The target is the bacterial large ribosomal subunit protein uL24.

Target sequence: MKHKTKIKKGDSVVIISGKDKGKNAKILKVFPDREKILVEGVAIKKIHKRPRKSGQKGEIISAPSPIHISNAMLYCGHCGRGSRAGFHELEGAKKIRICKKCKNEI

Starting binder sequence: MSEKAKEILKKLEEEILNKYGDAKDLNDDFFYEIDRLLLKLDPKLDLMEVAPDAYYNNVVEKKDMYSASEIVEMVKEKIIEMQ

Modelled complex:
Amino acid sequence: MKHKTKIKKGDSVVIISGKDKGKNAKILKVFPDREKILVEGVAIKKIHKRPRKSGQKGEIISAPSPIHISNAMLYCGHCGRGSRAGFHELEGAKKIRICKKCKNEI
Amino acid sequence: MSEKAKEILKKLEEEILNKYGDAKDLNDDFFYEIDRLLLKLDPKLDLMEVAPDAYYNNVVEKKDMYSASEIVEMVKEKIIEMQ
């Protein structure tokens, strides 16, 4: 539950399984109660949008769908790959999330 | 209709619609509250399934957004249809 670094909206992740394996993109939204995340360009599905105004046509659009967090890993831009996160304690007992390999903030 | 579905529909009206009204600038809390109700009803349901237009416009694109009342009605209609 809380023994892993909690991921959040705006984090960069890399997909580590499935057809989108290797994709690197940002988290658009977190669904904490479902342990799922919505990631840009990942798990794309077609949505049939209804016309909003009378006389307009509906549309078929592509949108990302939620994936389980176990299929993604935090991405470190300095290392250029998925990375395990750690914490570094700052003054005043503040903690920052760091890449365990390069120690940069992520 | 199942008793669980009746409870969820009631909560959509009394808790969500009352709190948010016709607001269009919806924060993450609105979507978390909807998601929690859907999860209680059926773990397979999410906003993409029950209100795909709002999912795309409000969550993915954040453009041409639907109001809270519009989204609640989309969700209610889908729940009723599934019963």
């Amino acid at each position: 539950m809380k023994h892993k670094t909690k991921i959040k909206k705006g984090d960069s992740v890399v997909i580590i399984s499935g057809k989108d394996k290797g994709k690197n993109a940002k988290i658009l939204k977190v669904f904490p109660d479902r342990e799922k995340i919505l990631v840009e360009g990942v798990a794309i599905k077609k949505i049939h949008k209804r016309p909003r105004k009378s006389g307009q046509k509906g549309e078929i659009i592509s949108a990302p769908s939620p994936i389980h967090i176990s299929n993604a890993m935090l991405y470190c831009g300095h290392c250029g790959r998925g990375s395990r996160a750690g914490f570094h304690e700052l003054e005043g007992a503040k903690k920052i999330r760091i890449c365990k390999k390069c120690k940069n903030e992520i | 209709m199942s008793e669980k579905a009746k409870e969820i529909l009631k909560k959509l009206e009394e808790e969500i619609l009352n709190k948010y009204g016709d607001a269009k600038d919806l924060n993450d809390d609105f979507f978390y509250e909807i998601d929690r109700l859907l999860l209680k009803l059926d773990p397979k349901l999410d906003l993409m399934e029950v209100a795909p237009d709002a999912y795309y416009n409000n969550v993915v694109e954040k453009k041409d957004m639907y109001s809270a009342s519009e989204i609640v009605e989309m969700v209610k209609e889908k729940i009723i249809e599934m019963q």

All structures and outcomes here come from computation, and no affinity has been measured.

How does the starting design fare with Asp28→Glu + Leu39→Phe + Tyr56→Met? Binder Asp28 forms salt bridges with target Lys9 and Lys29, Leu39 rests against target Asp33 and Arg34, and Tyr56 against target Lys49, Ile61 and Ala63.

Result: These mutations are predicted to diminish binding, so the start remains the working design. Each new side chain loses one target partner (Lys29, Asp33 and Lys49, respectively), which probably loosens the fit.

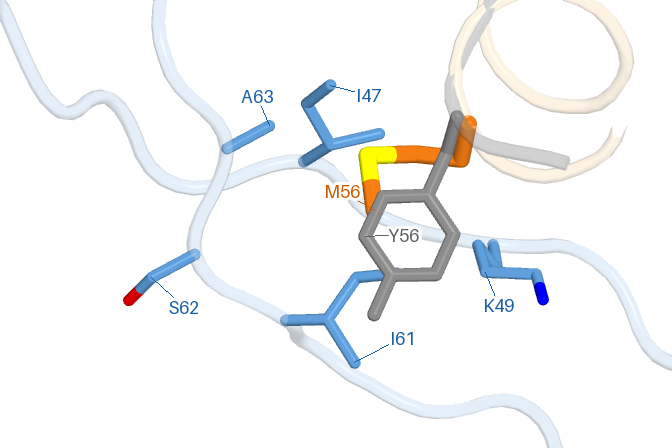
Tyr56→Met near target Lys49, Ile61 and Ala63, with the old side chain gray, the new one orange and target residues blue. Each close-up shows one of several predicted models, with close polar atoms joined by dashes; the text follows the consensus of the predictions, so the two can differ.

What about Pro43→Ile + Tyr66→Trp + Glu70→Trp? Binder Pro43 makes a backbone hydrogen bond with target Arg34, while Tyr66 lies against target Arg52 and Glu70 grazes it.

Result: The variant is predicted to diminish binding sharply, and the model cannot place it reliably. Two tryptophans may crowd target Arg52, or the loop may need proline's rigidity.

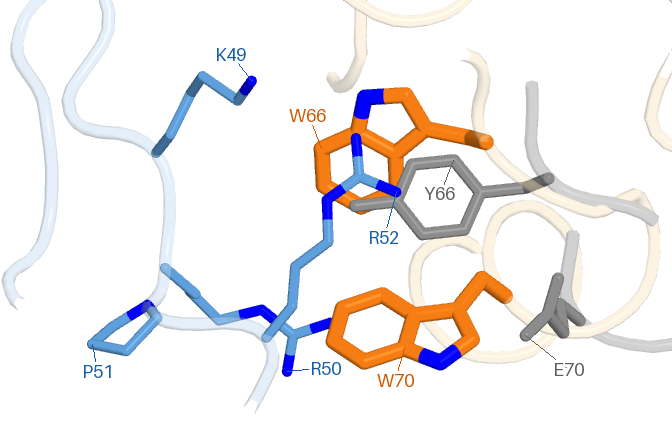
Tyr66→Trp + Glu70→Trp near target Arg50 and Arg52.

What follows from Phe31→Trp + Leu38→Arg? Binder Phe31 leans on target Lys29, and binder Leu38 just reaches target Arg34.

Result: Predicted binding drops steeply, with no dependable bound arrangement. The new arginine could repel target Arg34, though the larger ring may also fit poorly.

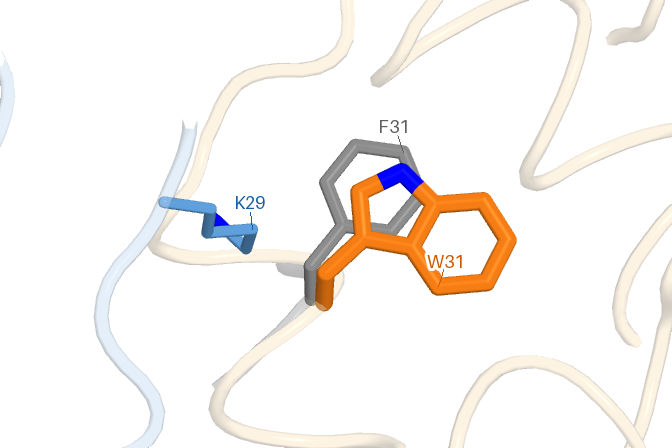
Phe31→Trp near target Lys29, with the variant overlaid on the earlier pose.

How does Asp53→Glu + Val59→Phe + Met65→Gly compare? Binder Asp53 touches target Lys49 and hydrogen-bonds to the target's Arg50 backbone. Val59 only brushes target Lys29 and Leu38, as Met65 does target Arg52.

Result: The combination is predicted to boost binding and becomes the working design. Binder Glu53, one carbon longer, adds a salt bridge to target Arg50. Phe59 covers target Lys29 and Phe31 and makes a backbone hydrogen bond with that lysine, while Gly65 makes one with target Arg52. Any of the three could contribute.

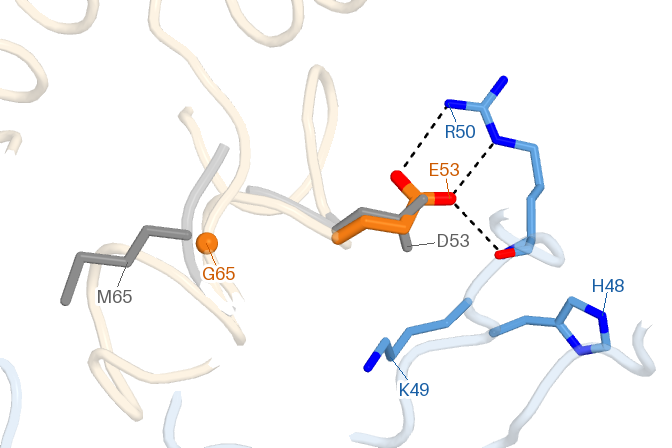
Asp53→Glu + Met65→Gly near target Lys49 and Arg50.

What happens with Tyr32→Val + Pro52→Trp + Tyr55→Val? Binder Tyr32 lies against target Val30 and Phe31, hydrogen-bonding to the former's backbone. Pro52 skims target Ile47, while Tyr55 presses on it and hydrogen-bonds to the target's Pro64 backbone.

Result: Together they are predicted to diminish binding severely, leaving the binder's placement uncertain. Valines probably cannot fill the space of two aromatic rings, and tryptophan may be too bulky.

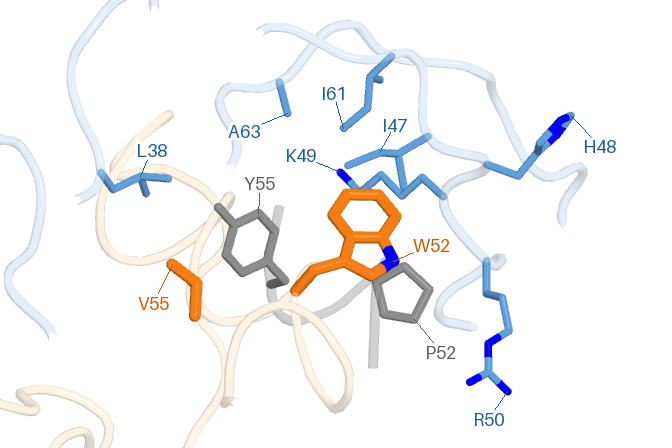
Tyr55→Val + Pro52→Trp near target Leu38, Ile47 and Lys49.

Suppose two residues trade places, as Glu53→Phe + Phe59→Glu? Binder Glu53 pairs with target Arg50, and Phe59 covers target Lys29 and Phe31.

Result: The swap is predicted to diminish binding greatly. Binder Glu59 gains a salt bridge to target Lys29 but leaves target Phe31, while Phe53 meets target His48 and Lys49 and lets go of Arg50. Acid and ring seem better suited to their previous sites.

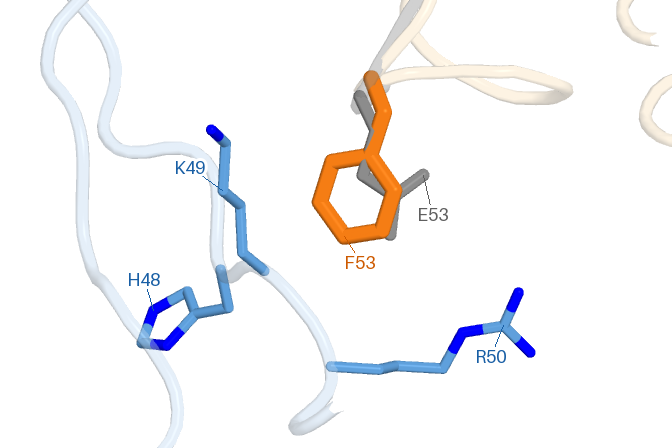
Glu53→Phe near target His48, Lys49 and Arg50.

What does Glu53→Gly + Asn57→Gly do? Both binder residues contact target Lys49, Asn57 through a hydrogen bond, and Glu53 also holds target Arg50.

Result: Predicted binding falls. Binder Gly53 hardly reaches target Lys49, and Gly57 has no lasting partner. Besides removing polar contacts, the glycines may destabilize their helix.

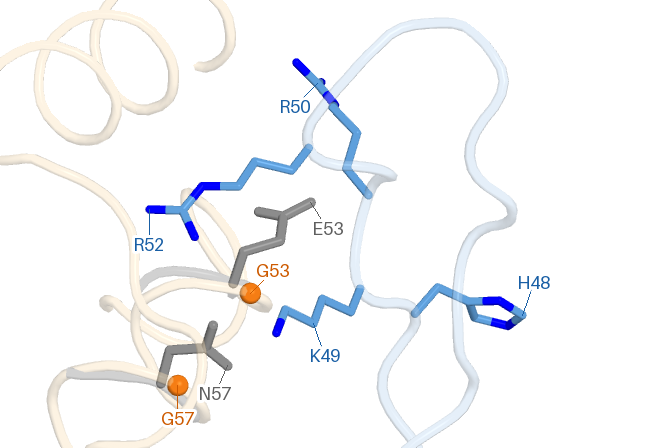
Glu53→Gly + Asn57→Gly near target Lys49 and Arg50.

How about Tyr32→Phe + Arg36→Glu + Met74→Leu? Binder Tyr32 contacts target Val30 and Phe31, Arg36 forms a salt bridge with target Asp33, and Met74 grazes target Arg50.

Result: This set is predicted to diminish binding by a wide margin. Binder Leu74 settles against target Arg50, but Phe32 lacks the hydroxyl to bond with target Val30, and Glu36 disengages, perhaps repelled by target Asp33. Those losses apparently outweigh the gain.

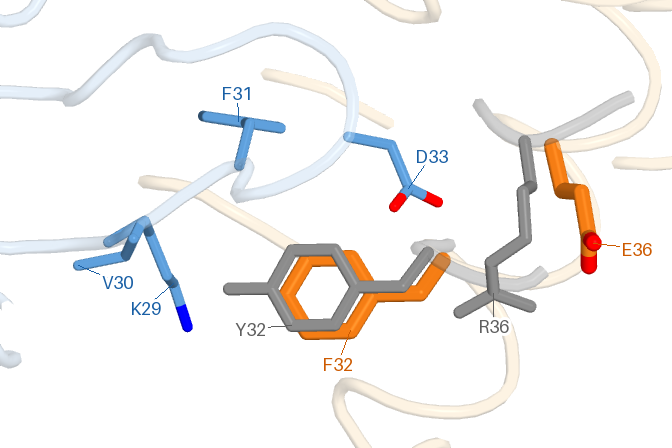
Tyr32→Phe + Arg36→Glu near target Val30, Phe31 and Asp33.

What is the effect of Lys19→Glu + Asn57→Gly + Lys62→Glu? Binder Lys19 has no regular partner, Asn57 hydrogen-bonds to target Lys49, and Lys62 sits near the like charges of target Lys9 and Lys29.

Result: The variant is predicted to diminish binding, although binder Glu62 forms salt bridges with both lysines. Glu19 and Gly57 hold nothing, and binder Asp64 and Gly65 lose their backbone bonds to target Arg52. Both Asn57→Gly variants do worse, which casts suspicion on that mutation without isolating it.

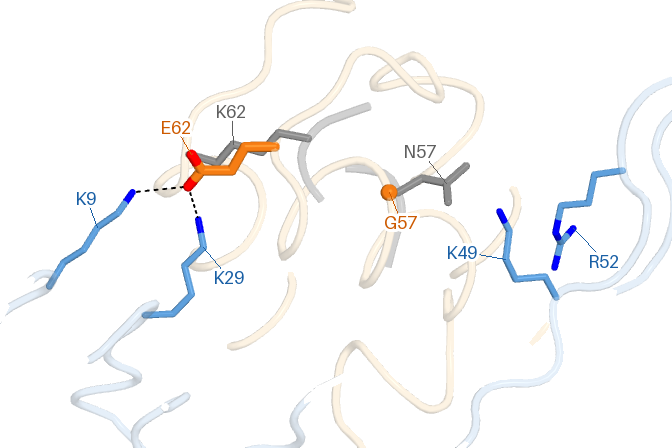
Lys62→Glu + Asn57→Gly near target Lys9, Lys29 and Lys49.

Where does Leu47→Gln + Tyr55→Phe + Phe59→Val lead? Binder Leu47 brushes target Phe31, Tyr55 contacts target Ile47 and Pro64, and Phe59 covers target Lys29 and Phe31.

Result: Binding is predicted to diminish. Binder Phe55 shifts to target Leu38 and Pro66, Gln47 makes no lasting contact, and Val59 keeps only target Lys29. Leaving target Phe31 less covered is a plausible cause.

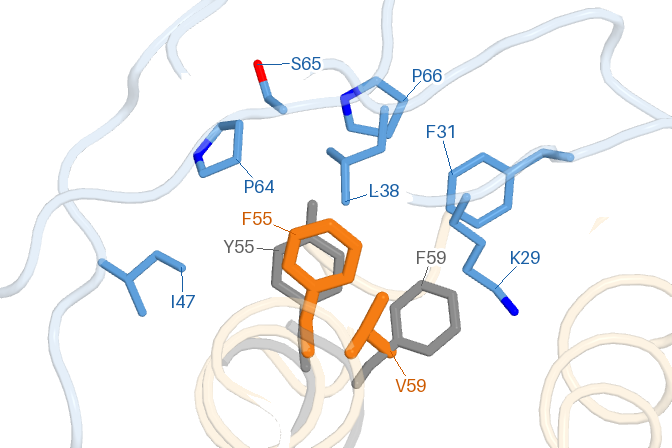
Tyr55→Phe + Phe59→Val near target Lys29, Phe31, Leu38 and Pro66.

And Asp46→Asn + Tyr55→Arg? Binder Asp46 lightly touches target Arg34, while Tyr55 lies on target Ile47 and bonds to the target's Pro64 backbone.

Result: The pair is predicted to diminish binding heavily, and no trustworthy complex emerges. Arginine probably suits this nonpolar patch poorly, and both mutations make the binder more positive against a basic target.

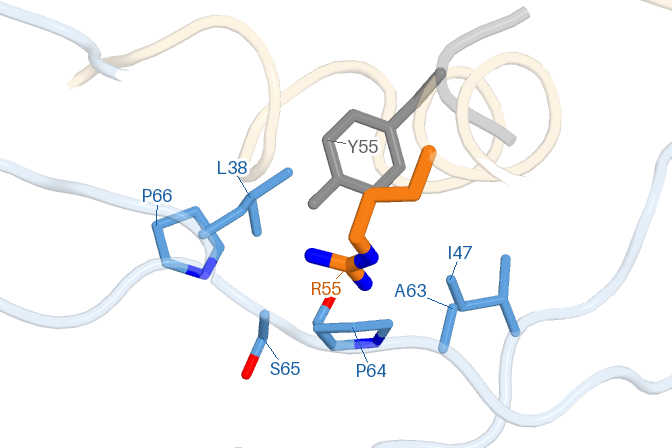
Tyr55→Arg near target Leu38, Ile47 and Pro64.

What comes of Tyr32→Ile + Tyr55→Trp? These binder tyrosines hydrogen-bond to the target backbone at Val30 and Pro64, and rest on target Phe31 and Ile47, respectively.

Result: A large loss of binding is predicted. Binder Trp55 reaches target Phe31, Leu38 and Pro66, but Ile32 disengages and Phe59 loses its backbone bond to target Lys29. The extra bulk may displace neighbors, or losing Tyr32 may be the main cost.

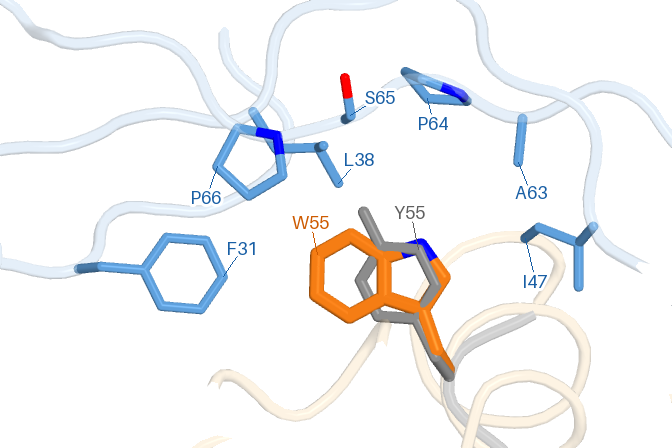
Tyr55→Trp near target Phe31, Leu38 and Pro66.

How does Met48→Trp + Tyr55→Phe fare? Binder Met48 lies against target Lys45, Ile47 and Ser65, and Tyr55 contacts target Ile47 and Pro64.

Result: This variant is predicted to boost binding and takes over as the working design. Binder Trp48 keeps methionine's partners and adds target Pro66, while Phe55 moves to target Lys29, Phe31 and Leu38. Binder Tyr32 shifts to target Pro32. Broader nonpolar contact probably helps. Tyr55→Phe also appeared in a poorer variant, so its value may depend on having Trp48 and Phe59 alongside.

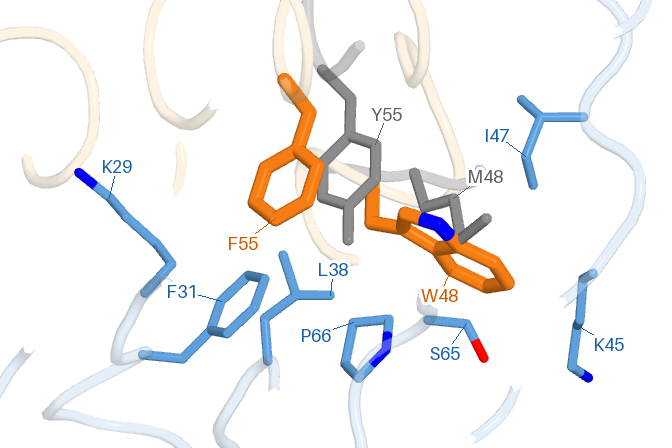
Met48→Trp + Tyr55→Phe near target Phe31, Leu38, Ile47 and Pro66.

What happens with Glu53→Asn + Glu70→Asp? These binder glutamates form salt bridges with target Arg50 and Arg52, respectively.

Result: The mutations are predicted to diminish binding drastically. Binder Asn53 bonds to the target backbone at His48 and Arg50, but both salt bridges vanish. Asparagine lacks the charge, and aspartate probably lacks the reach.

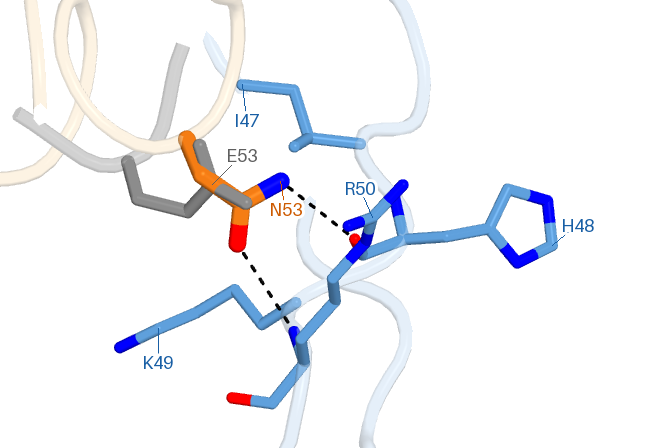
Glu53→Asn near target His48, Lys49 and Arg50.

What about Arg36→Ser + Trp48→Val + Phe55→Met? Binder Arg36 now only grazes target Asp33. Trp48 spans target Lys45, Ile47, Ser65 and Pro66, and Phe55 covers target Lys29, Phe31 and Leu38.

Result: Predicted binding declines sharply, and the binder docks differently. Its Val48 meets target Ile44 and Ser62 through Pro64, Met55 meets target Ile61, and Ser36 holds nothing. The two rings may have anchored the previous orientation.

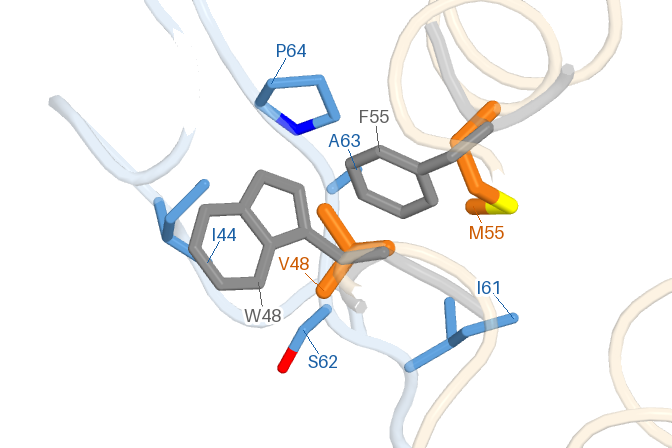
Trp48→Val + Phe55→Met near target Ile44, Ile61 and Pro64, with the old binder overlaid on the new pose.

How does Tyr32→Arg + Leu39→Tyr + Tyr66→Leu compare? These binder residues rest against target Pro32, Arg34 and Arg52, respectively.

Result: They are predicted to diminish binding considerably. Binder Tyr39 keeps target Arg34, but Arg32 merely brushes target Asp33, Leu66 disengages, and Asp46 loses its packing against target Phe31 and Arg34. The flat rings at 32 and 66 are probably missed.

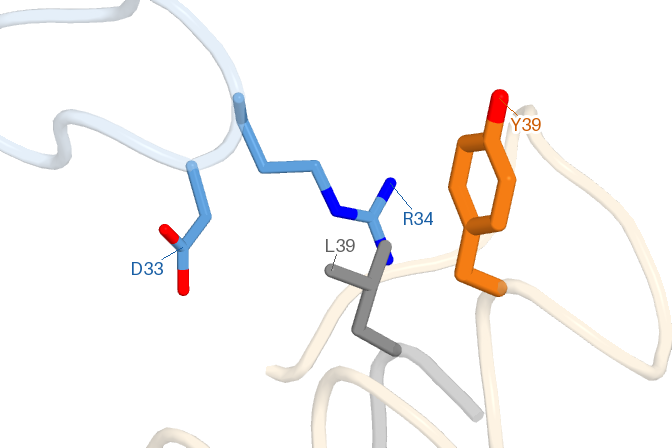
Leu39→Tyr near target Asp33 and Arg34.

The best design overall carries Met48→Trp + Asp53→Glu + Tyr55→Phe + Val59→Phe + Met65→Gly. It is predicted to bind far better than the start, with a confidently modelled interface.

Final binder sequence: MSEKAKEILKKLEEEILNKYGDAKDLNDDFFYEIDRLLLKLDPKLDLWEVAPEAFYNNFVEKKDGYSASEIVEMVKEKIIEMQ

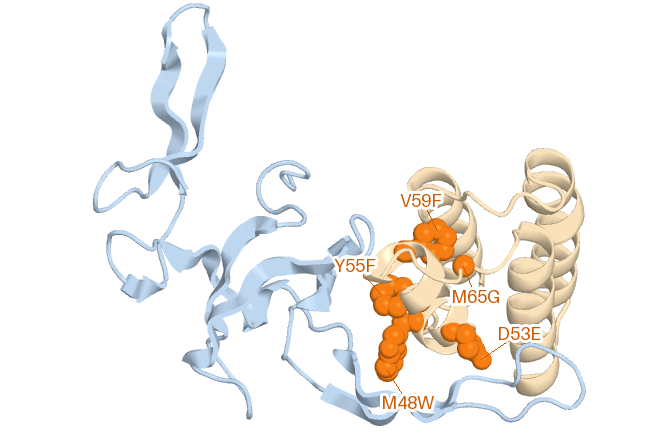
The whole final complex, with the target pale blue, the binder pale orange and side chains that differ from the start as orange spheres.

The predictions favor aromatic side chains over the target's nonpolar surface: binder Trp48 by target Ile47 and Pro66, Phe55 by target Phe31 and Leu38, Phe59 by target Lys29, and Tyr56 by target Ile47 and Ala63. They also favor keeping binder Tyr32 and Tyr66, since every variant replacing either does much worse.

For the target's basic residues, the predictions favor acids that can reach them: binder Glu53 and Glu77 for target Arg50, Glu70 for Arg52, Asp28 for Lys29 and Asp35 for Arg34. Binder Asn57 adds a hydrogen bond to target Lys49, and the loop at binder Asp64 and Gly65 offers backbone bonds to target Arg52.

They disfavor small or charged replacements for the rings, shortened or neutralized glutamates, glycines in the helix facing target Lys49, and new salt bridges gained at the expense of existing contacts. Because every variant combines mutations, these preferences remain inferences at any single position.